Mutating a minibinder against TsaE

The target is the tRNA threonylcarbamoyladenosine biosynthesis protein TsaE from Halanaerobium.

Target sequence: MTREELKFISSSAEQSIEFAKKIAAYLDPPSLILLKGELGSGKTLMAQGIASALGYEDEVTSPTFNLVQEYRAAQEIIHMDLYRLDKSEELIEIGFEDYLNRDAVILIEWPEIALSLIPADFIFIEIIKKTNDKREIIISGEGKKAERLVERLFKNVNSRD

Starting binder: MEELKRRIEKRIAFLKELAEKSTKKERHMGMTELLEEEAKEAIEKGDKQGVKAKIVASYILAIEFRKYLQ

Predicted complex (target, then binder):
């Protein structure tokens, strides 16, 4: 595997949530996390794990239809799902760049339409369905903070017995 | 600019590794080479925003290439 990515094989929803909590432990807010994967791959489950680790105790569901949800915890969390957007101009209408300026952890599902508008400082998570309940979770870091997070995760995963 | 150049060069090298393993190797190598040419142009012009855009585009290409690995 190249040093550009960390790959983690999850065999259950529980393992995916625990991995998401490990990611959250190394965040240095404000942070931008991009979640990419097929429908039903576990993007929202990853969002739940991250939000839970940051102190949000309620259920997390994807904001597919209302586009943006804000979660109030010790750390502000902004959760977006851009699946239904067709044009980047629609991002302007919802104030996307204003959200990026918040002192928050920002979680974006289906980030492709927004990629031209975001800074080059983000964590990128791709979730690939494998057979049964298995998922391949691929995490990359762009920018110094995100690169450091991925390096720390790599050491943690490799040092586990 | 030097940091951005380091980042895009690493992304391009990574994409070439993925393209080598792709069942659509020739197509994916061509896409990577086009991205590389565009990045070089942005670097020559000192266009930091252009280089950042190519870094981000490399993540989209990796998603596409990965669909054709094994």
């Amino acid at each position: 595997m190249t040093r550009e990515e960390l790959k983690f094989i999850s065999s259950s929803a529980e393992q995916s949530i625990e991995f998401a909590k490990k990611i959250a432990a190394y965040l240095d807010p404000p942070s931008l996390i991009l979640l990419k994967g097929e429908l039903g791959s576990g993007k929202t489950l990853m969002a739940q794990g991250i939000a839970s680790a940051l102190g949000y105790e309620d259920e997390v569901t994807s904001p597919t239809f209302n586009l943006v949800q804000e979660y109030r915890a010790a750390q502000e969390i902004i959760h977006m799902d851009l699946y239904r957007l067709d044009k980047s101009e629609e991002l302007i209408e919802i104030g996307f760049e204003d959200y990026l300026n918040r002192d928050a952890v920002i979680l974006i599902e289906w980030p492709e339409i927004a990629l031209s508008l975001i800074p080059a400082d983000f964590i990128f998570i791709e979730i690939i369905k494998k057979t049964n309940d298995k998922r391949e979770i691929i995490i990359s870091g762009e920018g110094k903070k995100a690169e450091r997070l991925v390096e720390r995760l790599f050491k943690n995963v490799n040092s586990r017995d | 600019m030097e940091e951005l150049k380091r980042r895009i060069e690493k992304r391009i090298a990574f994409l070439k590794e993925l393209a080598e393993k792709s069942t659509k190797k020739e197509r994916h190598m061509g896409m990577t080479e086009l991205l590389e040419e565009e990045a070089k142009e942005a670097i020559e012009k000192g266009d930091k925003q252009g280089v950042k855009a190519k870094i981000v585009a490399s993540y989209i290409l990796a998603i596409e290439f990965r669909k054709y690995l094994q």

The structures and binding effects described here may be plausible, but they are all computed rather than measured.

The first variant, F14D in the binder's helix 1, gives a large predicted loss against the starting design, which remains the parent. F14 lies against target T2, E4 and E5, and with aspartate there the binder cannot be placed reliably. The mutation removes a broad packing surface and brings a negative charge next to glutamates, so repulsion probably adds to the cost.

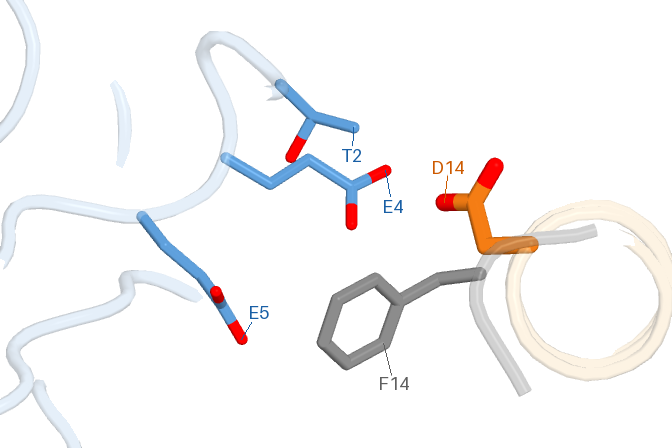
F14D beside target T2, E4 and E5, with the old side chain in gray, the new one in orange and target residues in blue. Each close-up shows one of several predicted models, with close polar atoms joined by dashes; the text counts only contacts that most of the models share.

F14Y, at the same position, ranks lower than the parent. Tyrosine keeps the ring that meets target T2, E4 and E5, yet this complex is also uncertain. The milder penalty suggests that the ring is worth something, while the added hydroxyl seems unwelcome.

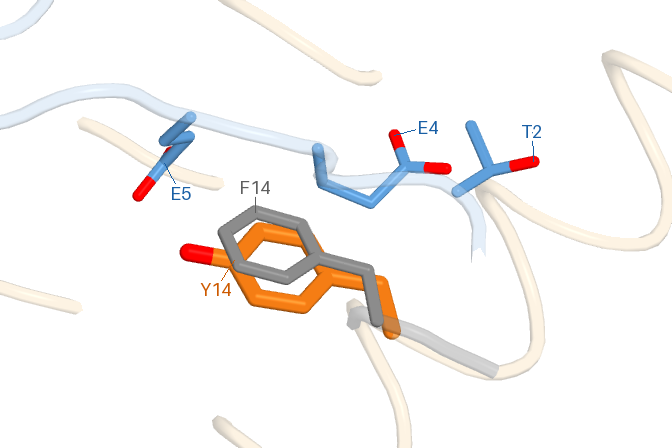
F14Y with target T2, E4 and E5.

In helix 3, V56F/A57L outperforms the parent in silico, and both mutations carry forward. V56 reaches only target L115, whereas F56 settles among L34, P111, E112, L115, I118, F122 and F124. Position 57 goes from no lasting contact to grazing L115, and binder I60 moves from L115 to F124. A large ring filling a mostly hydrophobic pocket is the likely explanation, although this variant does not separate the two mutations.

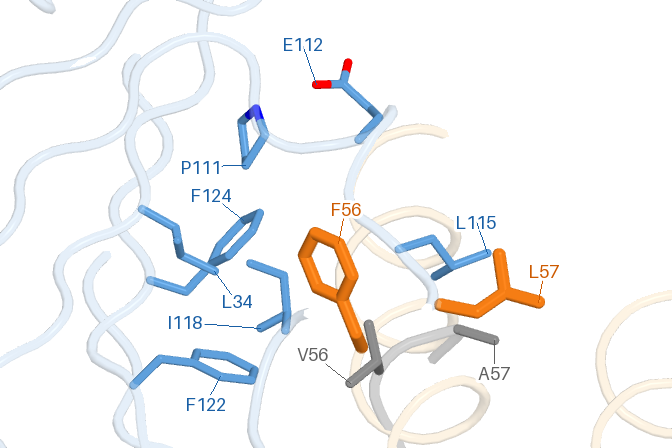
V56F/A57L with target L34, P111, E112, L115, I118, F122 and F124.

E3D/I12V shortens two side chains in helix 1 and ranks higher, becoming the new parent. Neither position holds a steady contact with the target before or after. Binder A53 now rests against target L115, but the contacts do not really explain the gain.

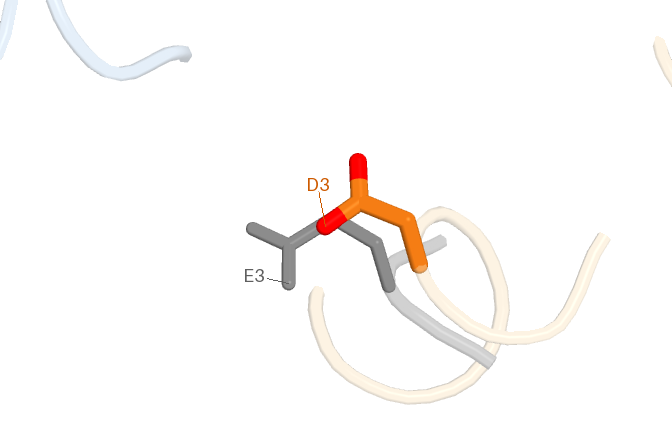
E3D, with no target residue near enough to be drawn.

With F14Y/L57F, the result is a predicted loss. Y14 exchanges the phenylalanine's packing against target E4 and E5 for a hydrogen bond to E5, while F57 sits more fully on target L115 than leucine does. Both new contacts look attractive, but a hydrogen bond has to repay the cost of stripping water from its partners. The earlier F14Y result makes tyrosine a suspect, without clearing L57F.

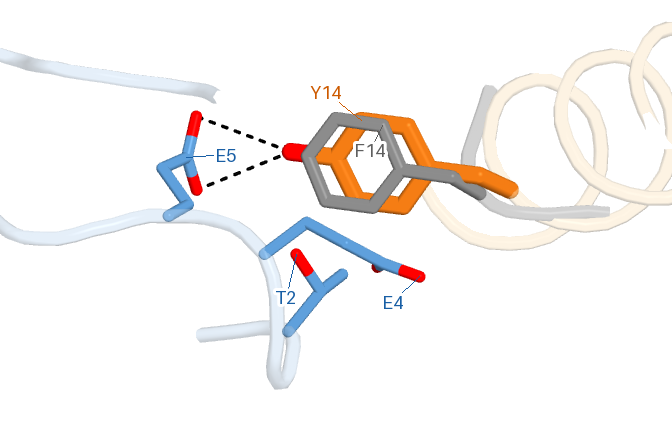
F14Y next to target T2, E4 and E5.

I63A trims a side chain in helix 3 and brings a predicted gain, so it is kept. Isoleucine contacts target K36, F124 and E126; alanine gives up F124 but still meets K36 and E126. My reading is that space is tight beside these charged residues, and a methyl group lets the helix sit more comfortably. Alanine also favors a helical backbone more than isoleucine does.

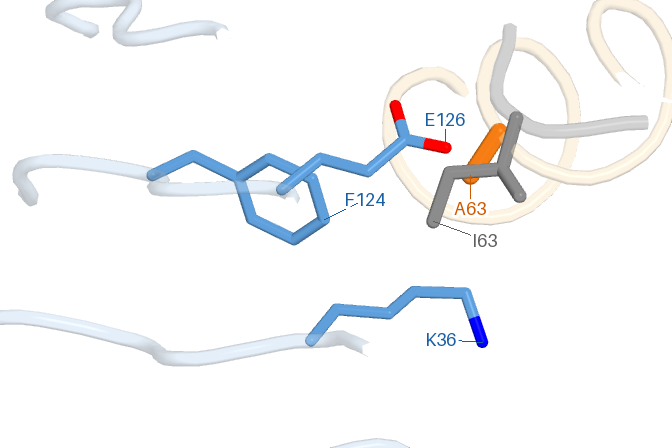
I63A with target K36, F124 and E126.

One helical turn further along, R66I underperforms the parent in silico by a wide margin. R66 forms salt bridges with target E5 and E126 and leans on I138. Isoleucine retains the I138 contact but has nothing to offer the carboxylates, which probably accounts for the drop. Binder Y59 picks up packing and a backbone hydrogen bond at target G141, evidently too little to compensate.

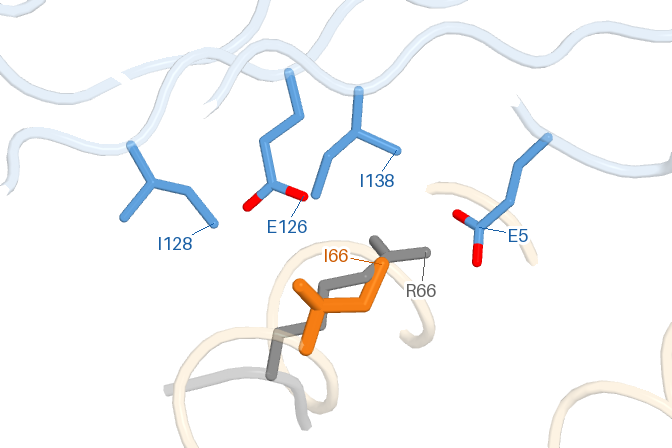
R66I among target E5, E126, I128 and I138.

L57I/Y59I ranks far lower than the parent and yields no trustworthy binding geometry. In the parent, L57 only brushes target L115, while Y59 lies across F122, F124, S140 and E142 and hydrogen bonds to E142. Isoleucine has neither the flat ring nor the hydroxyl for that job. Y59I is thus the likelier cause, though both mutations put a beta-branched residue into helix 3.

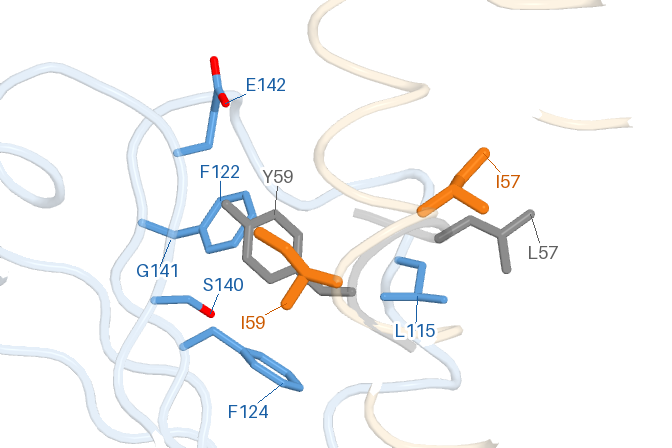
L57I/Y59I with target L115, F122, F124, S140, G141 and E142.

Removing a side chain with R66G produces a large predicted loss. The salt bridges to target E5 and E126 disappear along with the I138 contact, and the binder shifts. Packing is also lost between binder K10 and target E4, binder Y59 and target S140, and binder A63 and target E126. Position 66 appears to anchor this end of the helix, and glycine's flexibility may loosen it further.

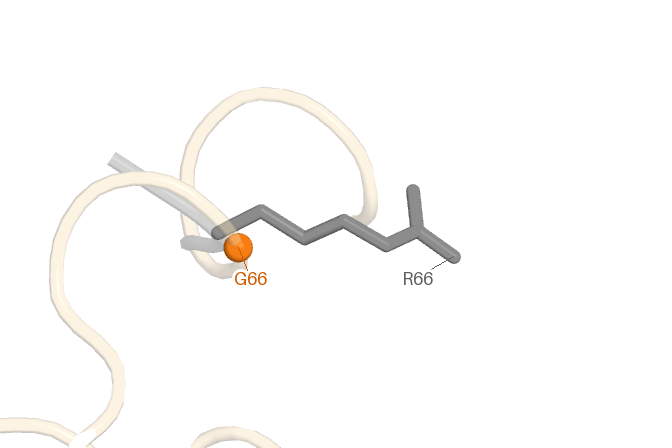
R66G, with the old binder overlaid on the new pose and no target residue close enough to be drawn.

Y59F takes away just a hydroxyl and ranks lower. The ring still covers target F122, F124, S140 and E142, and adds G141, but the hydrogen bond to E142 is gone. The salt bridge from binder R7 to target D121 goes too. Since the ring's packing survives, the hydroxyl itself seems to contribute.

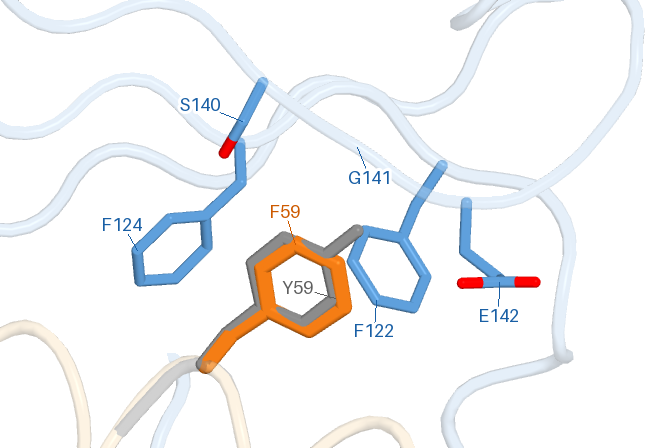
Y59F against target F122, F124, S140, G141 and E142.

For L4K/F56I, the predicted loss is large, and the binder finds no dependable placement. The parent's L4 makes only glancing contact with target A120, whereas F56 fills the pocket lined by L115, I118, F122 and their neighbors. A shorter, branched isoleucine plausibly fits that pocket poorly, but the new charge at position 4 could share the blame.

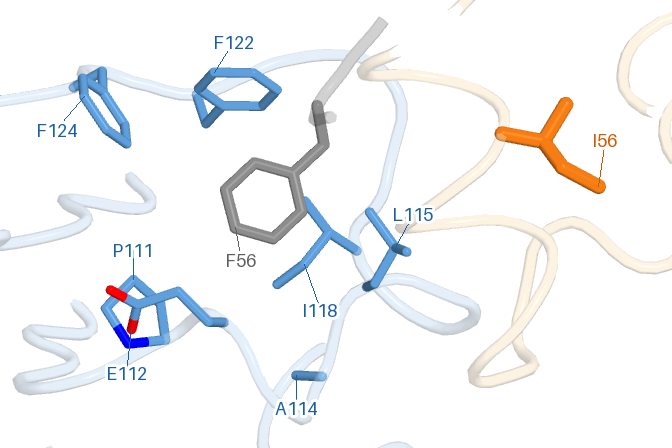
F56I, with the variant overlaid on the parent's pose, beside target P111, E112, A114, L115, I118, F122 and F124.

F56V/L57K underperforms in silico as well. Valine still touches target L115, I118 and F122 but no longer reaches L34, P111, E112 or F124, and K57 lies against L115. Binder R7 loses its salt bridge to target D121 and its packing on E142, and binder Y59 leaves S140, although F14 regains target E4. The result fits a pocket that prefers a large ring, with the lysine's share unresolved.

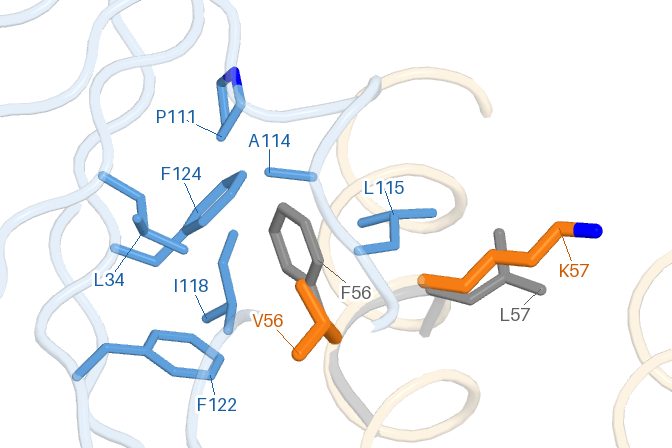
F56V/L57K with target L34, P111, A114, L115, I118, F122 and F124.

L4D/I60K replaces two hydrophobic residues with charged ones and ranks far lower than the parent. L4 skims target A120 and I60 rests on target E112, but neither replacement keeps a steady contact, so the lysine forms no lasting pair with that glutamate. Helix 1 also changes partners: R7 leaves target A120 and D121, R7 and R11 form salt bridges with E4, and R6 forms one with E147. New salt bridges do not rescue the variant, and either mutation could be responsible.

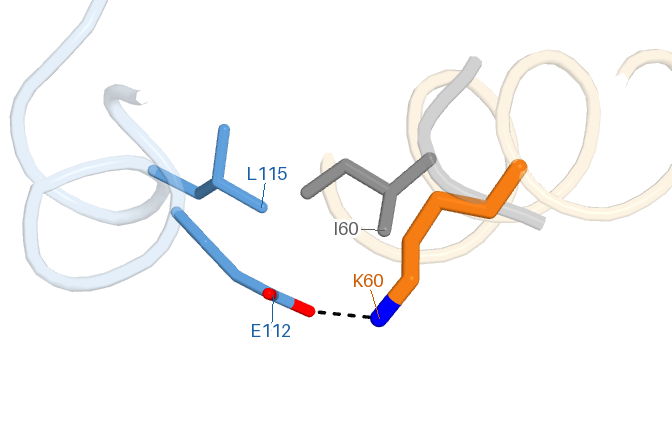
I60K near target E112 and L115.

A large predicted loss follows R11K/A63N, which leaves the complex too uncertain to read contacts from. In the parent, R11 hardly reaches target E142, and A63 fits against K36 and E126. Lysine preserves the charge at position 11, while asparagine is bulkier than alanine and less suited to a helix. I suspect A63N, though it is not tested alone.

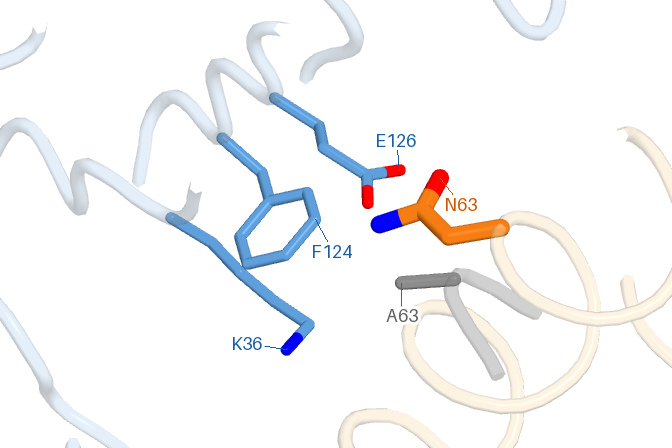
A63N with target K36, F124 and E126.

R66H outperforms the parent in silico and is carried forward. Histidine replaces the salt bridges to target E5 and E126 with hydrogen bonds, keeps I138 and also packs against E126. Elsewhere, binder R11 and F14 engage target E4 and Y59 hydrogen bonds to the G141 backbone, while R7 loses its bridge to D121 and K10 its packing on E4. Taken with the isoleucine and glycine results, this suggests that position 66 needs a polar partner for the glutamates, but not necessarily a full positive charge.

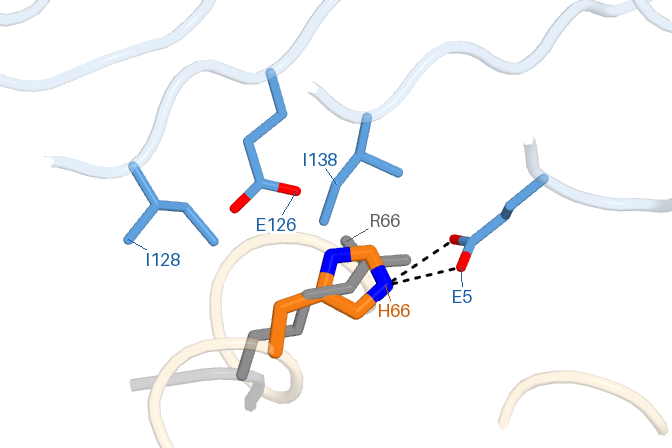
R66H among target E5, E126, I128 and I138.

A63L ranks far lower than this new parent. Leucine keeps target K36 and E126 and adds F124, much like the original isoleucine. Meanwhile binder R7 loses its hydrogen bond to the A120 backbone and its packing on E142, pairing with target E4 as K10 loses that salt bridge. Extra bulk at position 63 probably disturbs how the whole binder sits, consistent with alanine beating isoleucine earlier.

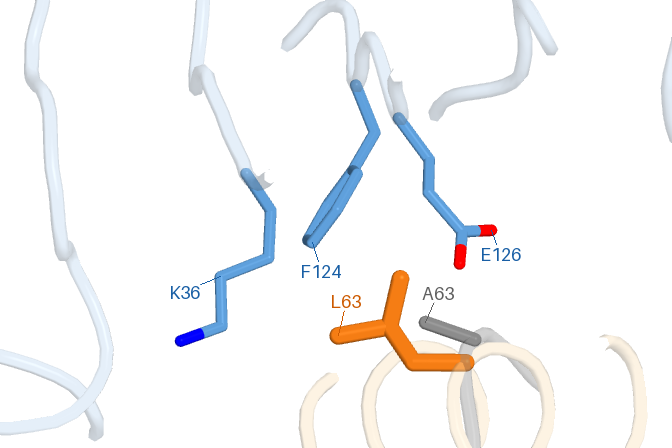
A63L with target K36, F124 and E126.

The best design overall is therefore the R66H variant, which carries E3D/I12V/V56F/A57L/I63A/R66H. It ranks far higher than the start, and its interface is predicted with confidence.

Final binder: MEDLKRRIEKRVAFLKELAEKSTKKERHMGMTELLEEEAKEAIEKGDKQGVKAKIFLSYILAAEFHKYLQ

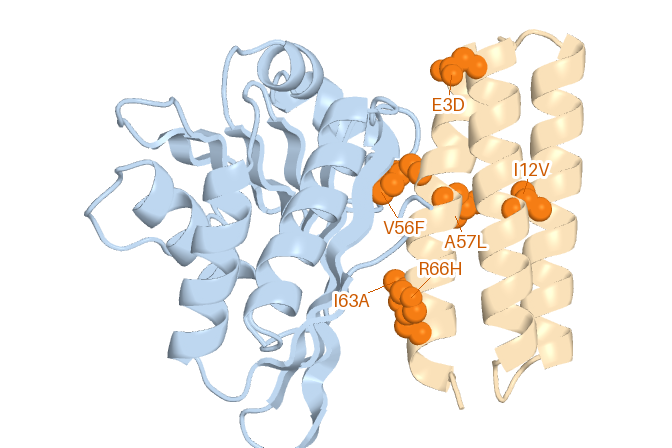
The whole final complex, with the target in pale blue, the binder in pale orange and side chains that differ from the start as orange spheres.

Against this target, the predictions favor a helix 3 built around two aromatic residues. Position 56 does best with phenylalanine in the hydrophobic pocket around target L34, L115, I118, F122 and F124, although that evidence comes from paired mutations. Position 59 prefers tyrosine, with its ring on F122 and F124 and hydrogen bonds to E142 and the G141 backbone. Position 63 favors a side chain as small as alanine beside target K36 and E126. Position 66 favors a hydrogen bonding partner for E5 and E126, with histidine ahead of arginine.

Around that core, the favored design has I60 against target K36, E112 and F124, I55 against E142, K52 against A120, and Q49 bonded to the S116 backbone. Helix 1 meets the acidic surface with R7 at target E142, K10 and R11 at E4, and F14 across E4 and E5.

The predictions argue against aspartate or tyrosine at binder position 14, losing the hydroxyl at 59, bulk at 63, and isoleucine or glycine at 66. More tentatively, they also disfavor smaller aliphatic residues at 56 and charges at 4 or 60.